Researcher: A lysine stands out from a helix in this site, one turn along from a small alanine. The target is a GNAT family N-acetyltransferase from Lentisphaerota, possibly just one domain, and the binder is a nanobody.

Target: MMQMRQYQERDLECIVALANKAWRDIRKMSRQALGNKISDVLNPQGDAVSKGEQVRAMALKAPENFMVCEDAGQVVGFICFWMDKQTGVGEIGNNAADADSGLKGIGQMMYRAVLSHFKANGIKVACVSTGLDPAHERARKAYVRAGFNRSLSSIRYYMDLSEYIPPQQAE

Starting binder: QVQLQESGGGLVQPGGSLRLSCAASGSITNINVMGWYRQAPGKQREPVAISTDDGAPWYAEPVKGRFTISRDNAQNKVYLQMNSLKPEDTAVYYCWLFDMLVDRQSWGQGTQVTVSS

The two are predicted to dock like this:
Amino acid sequence: MMQMRQYQERDLECIVALANKAWRDIRKMSRQALGNKISDVLNPQGDAVSKGEQVRAMALKAPENFMVCEDAGQVVGFICFWMDKQTGVGEIGNNAADADSGLKGIGQMMYRAVLSHFKANGIKVACVSTGLDPAHERARKAYVRAGFNRSLSSIRYYMDLSEYIPPQQAE
Amino acid sequence: QVQLQESGGGLVQPGGSLRLSCAASGSITNINVMGWYRQAPGKQREPVAISTDDGAPWYAEPVKGRFTISRDNAQNKVYLQMNSLKPEDTAVYYCWLFDMLVDRQSWGQGTQVTVSS
């Protein structure tokens, strides 16, 4: 039976592996959109491991900000989050479910647990960010299903400066 | 915007020691991680050590027992003490900061470490 629990140190390598697996298509889409030169500058660790190393660092720094979803003794999802009790705003950060588990509803279980935790701690606004590209469509649908019903959009543009020639200044 | 400035690299003989330092400045949220990566010619940039304030630091396997990371949170500085240096430690060493709240990594310009017999 799937259940939520606090992250523990023994979970570290599992959530690193889940992050690398979950971001595989996102990293591929990003490289297709940005090209190799920009992508190599942004992620010099390499696409296959960069998200897992970021998750490792986050879990080492702030293990209390992580929960895992467990089924039959196996970690099948992780979620990180932050609370700012002064402003009353909570943030859901990186999260992933094991797509190969065959289980349904892992993401929704994780979101419900964190949102309940936020509410129990006096948080008044919950937010989460994801991309507008096709690789993030599943995440967008999952957040709407969880009850996130307001959004603001933004776009980040990139330029490879190796080919940029600044205009000559007059005079 | 976060700016990272490394120092302390140089040329050293095998078995020698170096101490790297990095100062972070700019707009840094209070939920961040600092550490060190390295990149040898023709290779991907790889993690070396990750500082944690309240827990044990993380070290890549090739440097365990030889390198020690420490952090001064008040000044947003991170240090890497490198002992028993080997020729395979030759690389450009990069200070790294990951801001967990905004999911953004920042890099220094790098400092060269050369271990030459």

How do they meet?

Modeller: All structures and outcomes here come from computation, not experiment. Numbering runs sequentially along each chain, with no antibody scheme. The binder's three CDR loops and framework lie against the target helix carrying Ala57 and Lys61, and reach a loop around target Gln45. Each step edits the binder and is compared with the reference, the best design so far.

Researcher: Is binding better or worse with arginine in place of Val33 and tryptophan in place of Phe98?

Modeller: Far worse, by prediction. Val33 in CDR1 rests on target Ala57 and Lys61, and Phe98 in CDR3 on target Gln54 and Met58. The variant has no reliable placement. Both replacements may be too bulky, and arginine brings positive charge near the lysine.

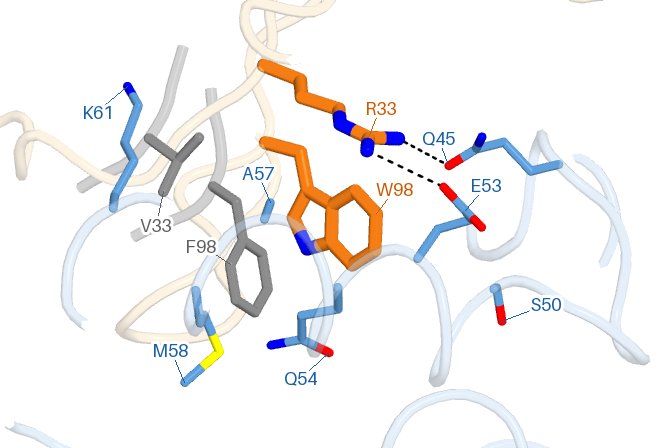
Binder Arg33 and Trp98 near target Gln54, Ala57, Met58 and Lys61, with old side chains gray, new ones orange and target residues blue. Throughout, dashed lines are the polar contacts of just the one model drawn; some don't hold up in repeat predictions, and the text doesn't count them.

Researcher: What is expected from asparagine in place of Asp103 and threonine in place of Gln105, both in CDR3?

Modeller: Probably unchanged binding, so the reference stays. Asp103 has a salt bridge to target Lys51 and a hydrogen bond to Asn94; asparagine bonds to target Gln54 instead. Threonine loses Gln105's hydrogen bonds to target Gln45, Gln54 and the Leu42 backbone. That polar network seems dispensable.

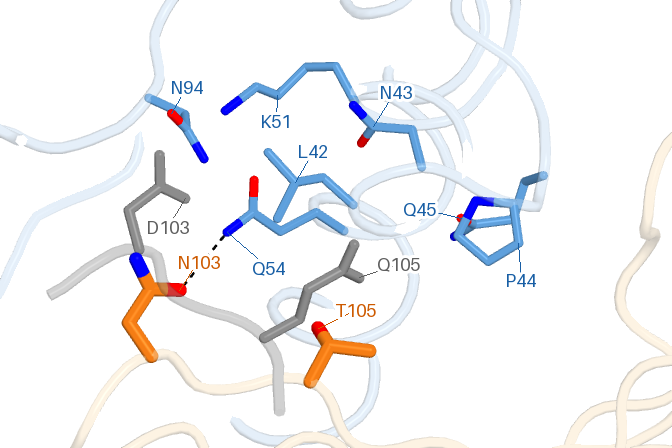
Binder Asn103 and Thr105 near target Gln45, Lys51, Gln54 and Asn94.

Researcher: Does it bind more tightly with tryptophan in place of Asp53 and aspartate in place of Trp96?

Modeller: No, far less tightly in the prediction. Asp53 in CDR2 pairs with target Lys61, while Trp96 in CDR3 covers target Ala57. No dependable pose remains. Either losing the salt bridge or putting charge against a methyl group could be responsible.

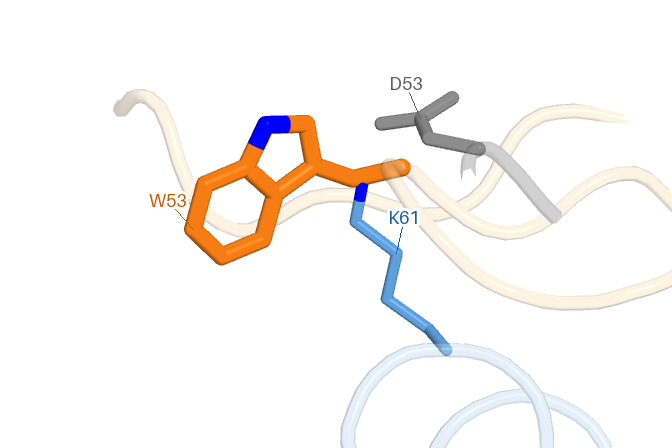
Binder Trp53 near target Lys61, overlaid on the earlier pose.

Researcher: Is the interaction reinforced by tyrosine in place of Asp53 and serine in place of Asp103?

Modeller: No, it is predicted to be badly undermined. The acids that pair with target Lys61 and Lys51 both go, and the variant cannot be placed with confidence. Since position 103 tolerates asparagine, I suspect the loss of Asp53 more.

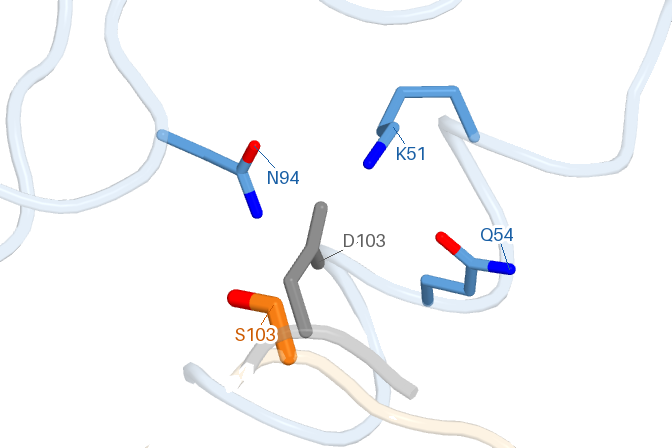
Binder Ser103 near target Lys51, Gln54 and Asn94, overlaid on the earlier pose.

Researcher: Better or worse with serine in place of Thr52 and glutamate in place of Gln105?

Modeller: Predicted binding drops sharply. Thr52 in CDR2 lies against target Leu60 and Lys61, and serine lacks its methyl group. Glutamate cannot donate hydrogen bonds as Gln105 does. Without a trustworthy pose, I cannot separate the two.

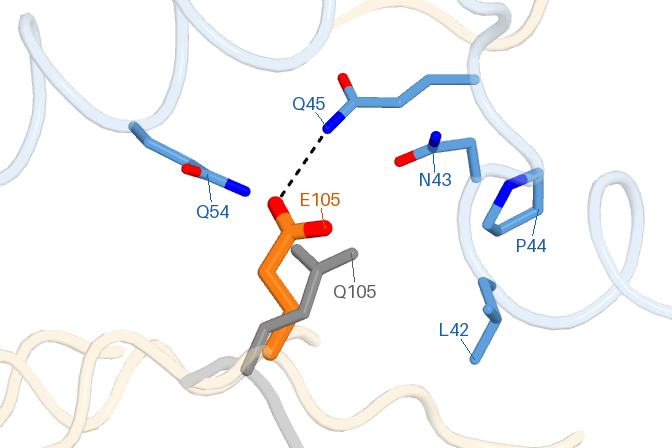
Binder Glu105 near target Leu42, Gln45 and Gln54.

Researcher: What should I expect from leucine in place of Met100, with glutamate in place of Gln105?

Modeller: Probably about the same binding, leaving the reference in place. Leucine keeps Met100's CDR3 contacts with target Met58 and Lys61. Glutamate only grazes target Val49 and Gln54, but the binder shifts and its Arg45 gains a hydrogen bond to target Gln45, perhaps compensating. This casts suspicion on Ser52 in the previous step.

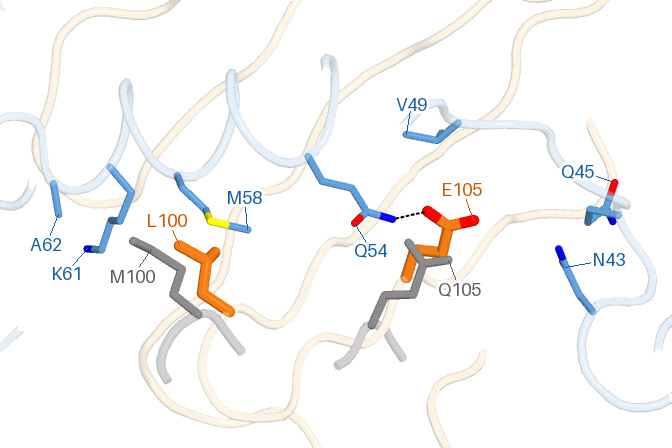
Binder Leu100 and Glu105 near target Val49, Gln54, Met58 and Lys61.

Researcher: Is binding tighter with leucine in place of Val33 and alanine in place of Asp103?

Modeller: No, it is modelled as much weaker, with no convincing pose. Leucine may crowd the place where valine meets target Ala57 and Lys61, while alanine cannot make Asp103's polar contacts.

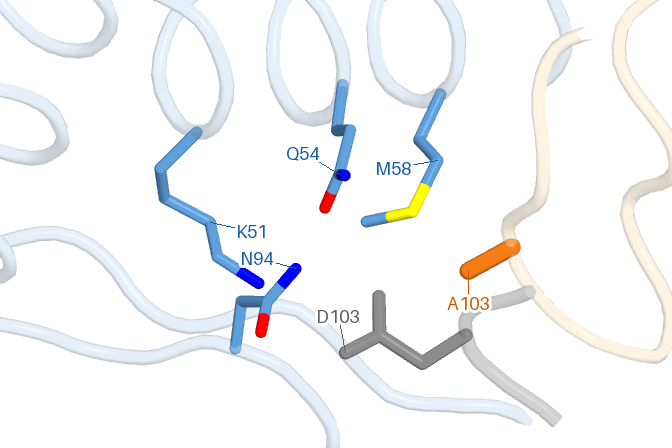
Binder Ala103 near target Lys51, Gln54 and Asn94.

Researcher: Do lysine in place of Ala56 and serine in place of Trp58, both in CDR2, reinforce the interaction?

Modeller: Yes, they likely reinforce it, and this becomes the reference. Ala56 has no lasting contact, whereas lysine just reaches target Glu9, possibly a favorable charge pairing. Serine gives up tryptophan's packing on target Arg56 and only brushes Leu60. Such light contacts do not really explain the gain.

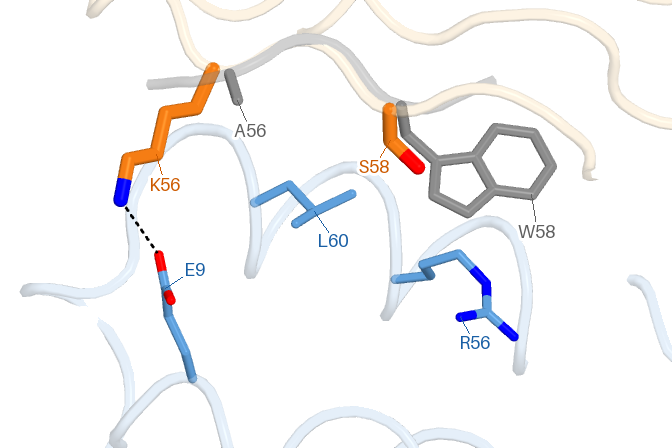
Binder Lys56 and Ser58 near target Glu9, Arg56 and Leu60.

Researcher: On that reference, is it better or worse with glutamate in place of Asp53 and lysine in place of Trp96?

Modeller: Far worse, the prediction says, and no pose is reliable. Glutamate keeps the charge that pairs with target Lys61 but lengthens the reach. Lysine replaces the ring over target Ala57 with a charge, plausibly the greater disruption.

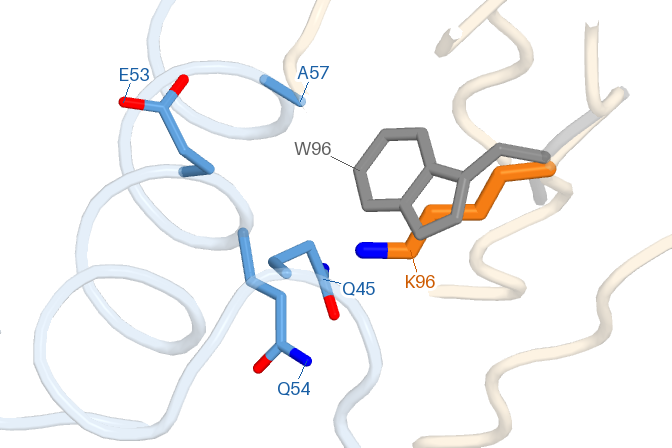
Binder Lys96 near target Glu53, Gln54 and Ala57, overlaid on the earlier pose.

Researcher: What is the expected outcome of phenylalanine in place of Leu101 and glutamate in place of Gln105?

Modeller: Probably greatly diminished binding. Leu101 in CDR3 touches target Trp82, while phenylalanine meets target Glu91, a less natural partner for a nonpolar ring. Of Gln105's hydrogen bonds, glutamate retains only the one to target Gln54. Binder Arg45 also loses its backbone bond to target Pro44.

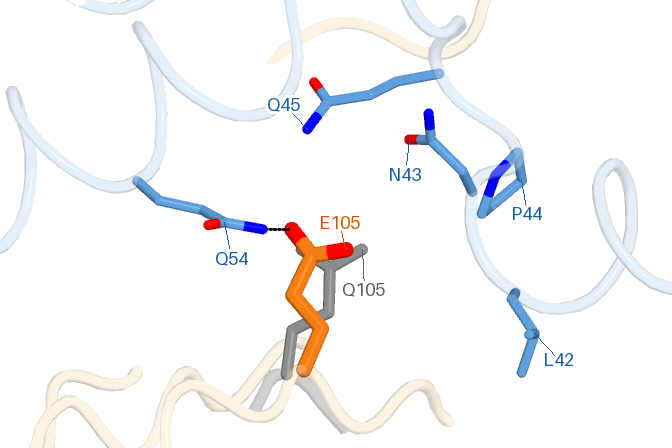
Binder Glu105 near target Pro44, Gln45 and Gln54.

Researcher: Does this reference bind more tightly with leucine in place of Met100 and glutamate in place of Gln105?

Modeller: No, less tightly, as modelled. Methionine contacts target Met58 and Trp82 here; leucine contacts Ala57, Met58 and Lys61. Glutamate makes none of Gln105's hydrogen bonds, and the binder shifts, losing CDR1 contacts with target Lys61 and Trp82. The same pair is neutral on the starting design, so background matters.

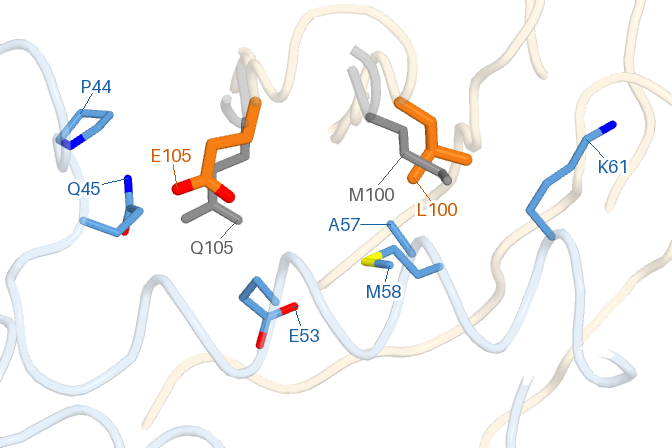
Binder Leu100 and Glu105 near target Gln45, Glu53, Met58 and Lys61, with the old binder overlaid on the new pose.

Researcher: Is the interaction strengthened by serine in place of Thr52 and leucine in place of Met100?

Modeller: No, likely severely undermined, with no credible placement. Threonine's contact with target Leu60 and methionine's with Met58 and Trp82 are both at stake. Ser52 is common to this and an earlier collapse, hinting that the methyl matters.

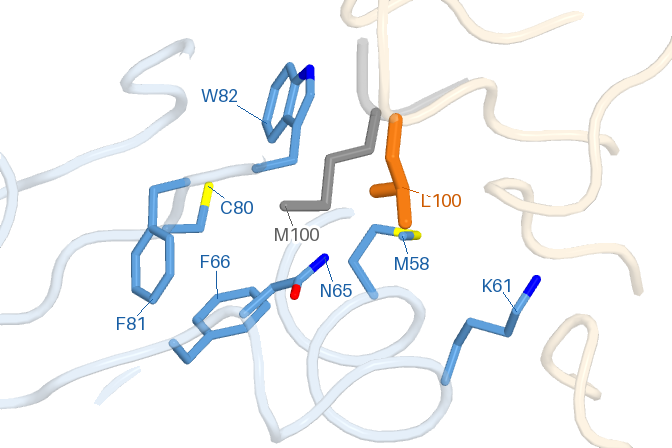
Binder Leu100 near target Met58, Lys61 and Trp82, overlaid on the earlier pose.

Researcher: Better or worse with alanine in place of Ile50 and phenylalanine in place of Ser58?

Modeller: Much worse in the prediction, which settles on no pose. Ile50 in CDR2 covers target Ala57, and alanine may leave a hollow there. Phenylalanine adds bulk where serine skims target Leu60, though the starting design accommodates a larger ring at that position.

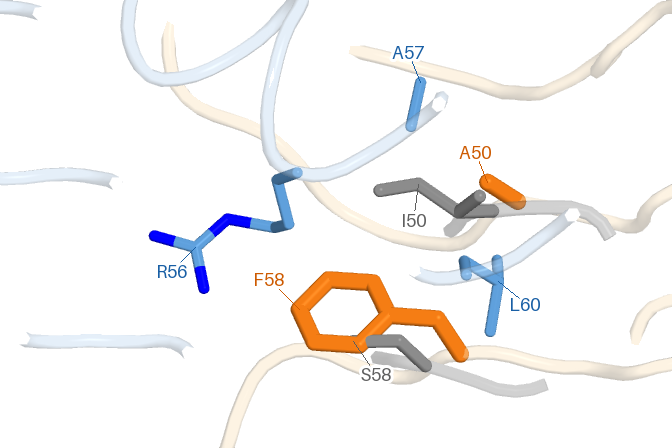
Binder Ala50 and Phe58 near target Arg56, Ala57 and Leu60.

Researcher: What do you expect from lysine in place of Pro57 and tryptophan in place of Ser58?

Modeller: Probably improved binding, making this the reference. Pro57 in CDR2 has no stable contact, and lysine hardly touches target Leu60. The restored tryptophan spreads across target Leu12, Arg56 and Leu60, far more surface than serine covers. The binder shifts, and its framework Tyr37 hydrogen-bonds to target Glu53. Removing proline may let the loop seat the ring better, but neither edit is isolated.

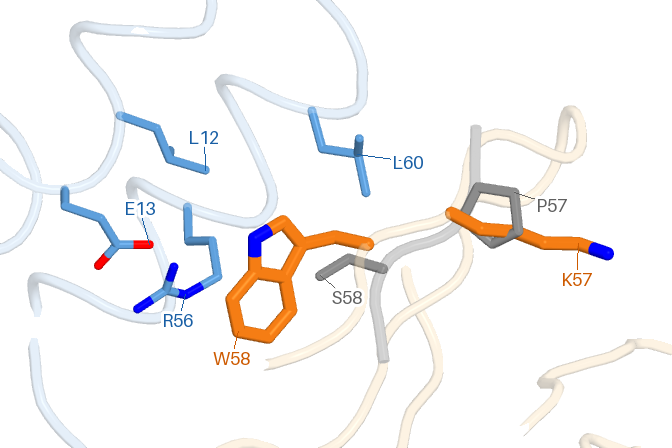
Binder Lys57 and Trp58 near target Leu12, Arg56 and Leu60.

Researcher: From there, is binding tighter with serine in place of Thr52 and leucine in place of Met100?

Modeller: No, far looser by prediction. Serine keeps target Lys61 but loses Leu60. Leucine keeps target Met58 and Lys61 but loses Ala57, as does binder Ile50. Thinner nonpolar cover on the helix is a plausible cause.

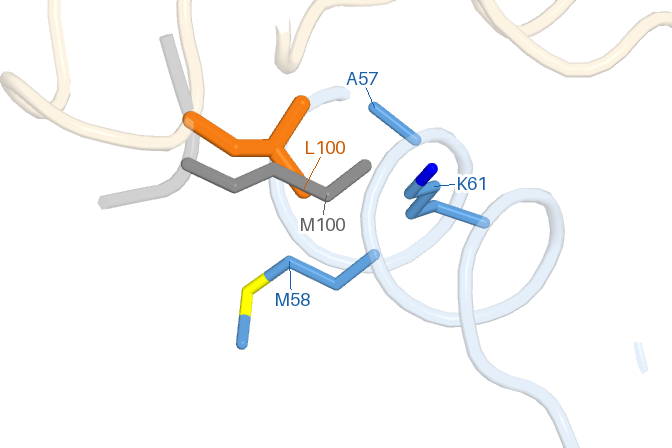
Binder Leu100 near target Ala57, Met58 and Lys61.

Researcher: Do leucine in place of Trp58 and aspartate in place of Phe98 reinforce the interaction?

Modeller: No, they are expected to undermine it heavily, and no firm pose emerges. Leucine offers target Leu12, Arg56 and Leu60 less surface than tryptophan. Aspartate puts charge where phenylalanine rests on target Gln54 and Ala57, which may be costly to bury.

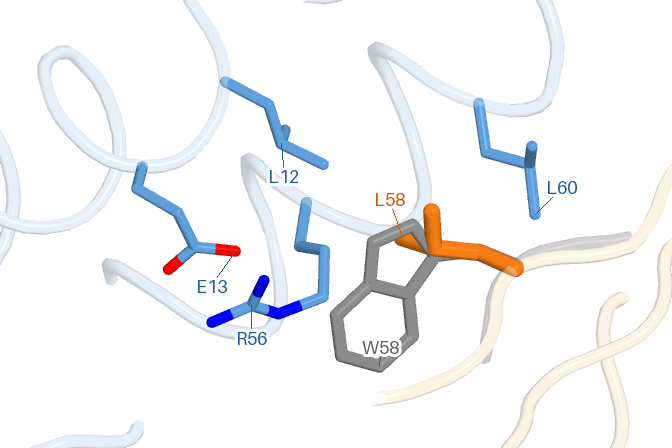
Binder Leu58 near target Leu12, Arg56 and Leu60.

Researcher: Better or worse with methionine in place of Trp96 and glutamine in place of Met100?

Modeller: Far worse; predicted binding falls. Methionine fails to hold Trp96's contact with target Ala57. Glutamine only skims target Lys61 and Ala62, giving up Met100's packing on Ala57 and Met58. Binder Ile50 leaves target Ala57 too, suggesting these side chains support one another.

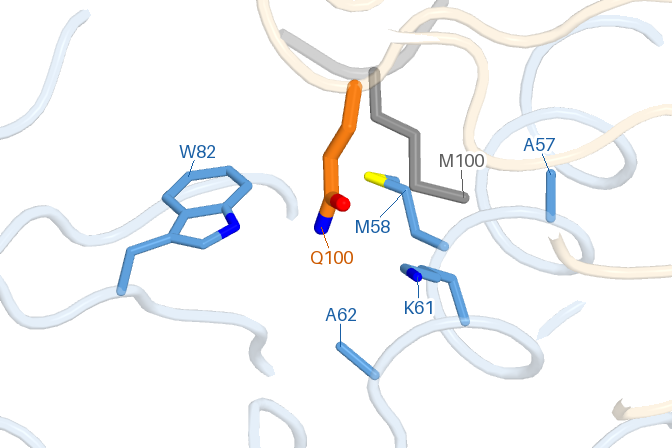
Binder Gln100 near target Ala57, Met58, Lys61 and Ala62.

Researcher: Which design comes out best overall?

Modeller: The one with lysine in place of both Ala56 and Pro57, and Trp58 restored. It is predicted to bind far better than the start, with a confidently modelled interface.

Final binder: QVQLQESGGGLVQPGGSLRLSCAASGSITNINVMGWYRQAPGKQREPVAISTDDGKKWYAEPVKGRFTISRDNAQNKVYLQMNSLKPEDTAVYYCWLFDMLVDRQSWGQGTQVTVSS

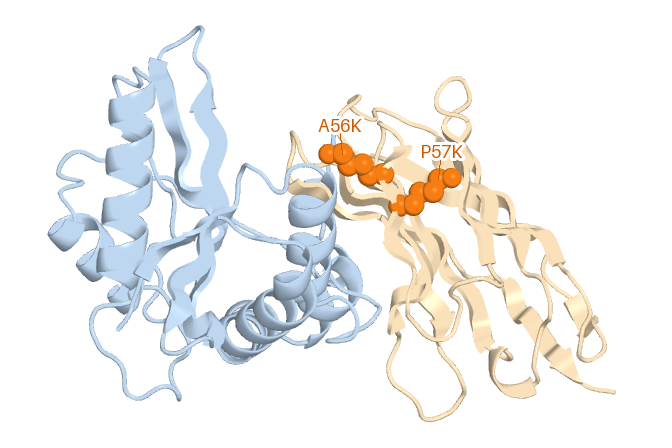
The whole final complex, target pale blue and binder pale orange, with side chains that differ from the start as orange spheres.

Researcher: So what does this target want from a binder?

Modeller: The predictions favor close nonpolar cover over target Ala57, from binder Val33, Ile50, Trp96, Phe98 and Met100. Target Leu60 suits binder Thr52, with its methyl, and Trp58, whose broad ring also reaches target Leu12 and Arg56.

Around that core they favor polar partners. Binder Asp53 and Asp54 form salt bridges with target Lys61, binder Lys56 lies on target Leu60 and bonds to the Lys61 backbone, and binder Tyr37 bonds to target Glu53. Binder Lys57 belongs to the best design without a clear contact of its own. Binder positions 103 and 105 look more tolerant, though that depends on the accompanying edits and background.

The edits come in pairs, so individual blame is inferred. Still, the predictions argue against charge at binder positions 96 and 98, larger side chains at 33, smaller ones at 50 and 52, and giving up Asp53.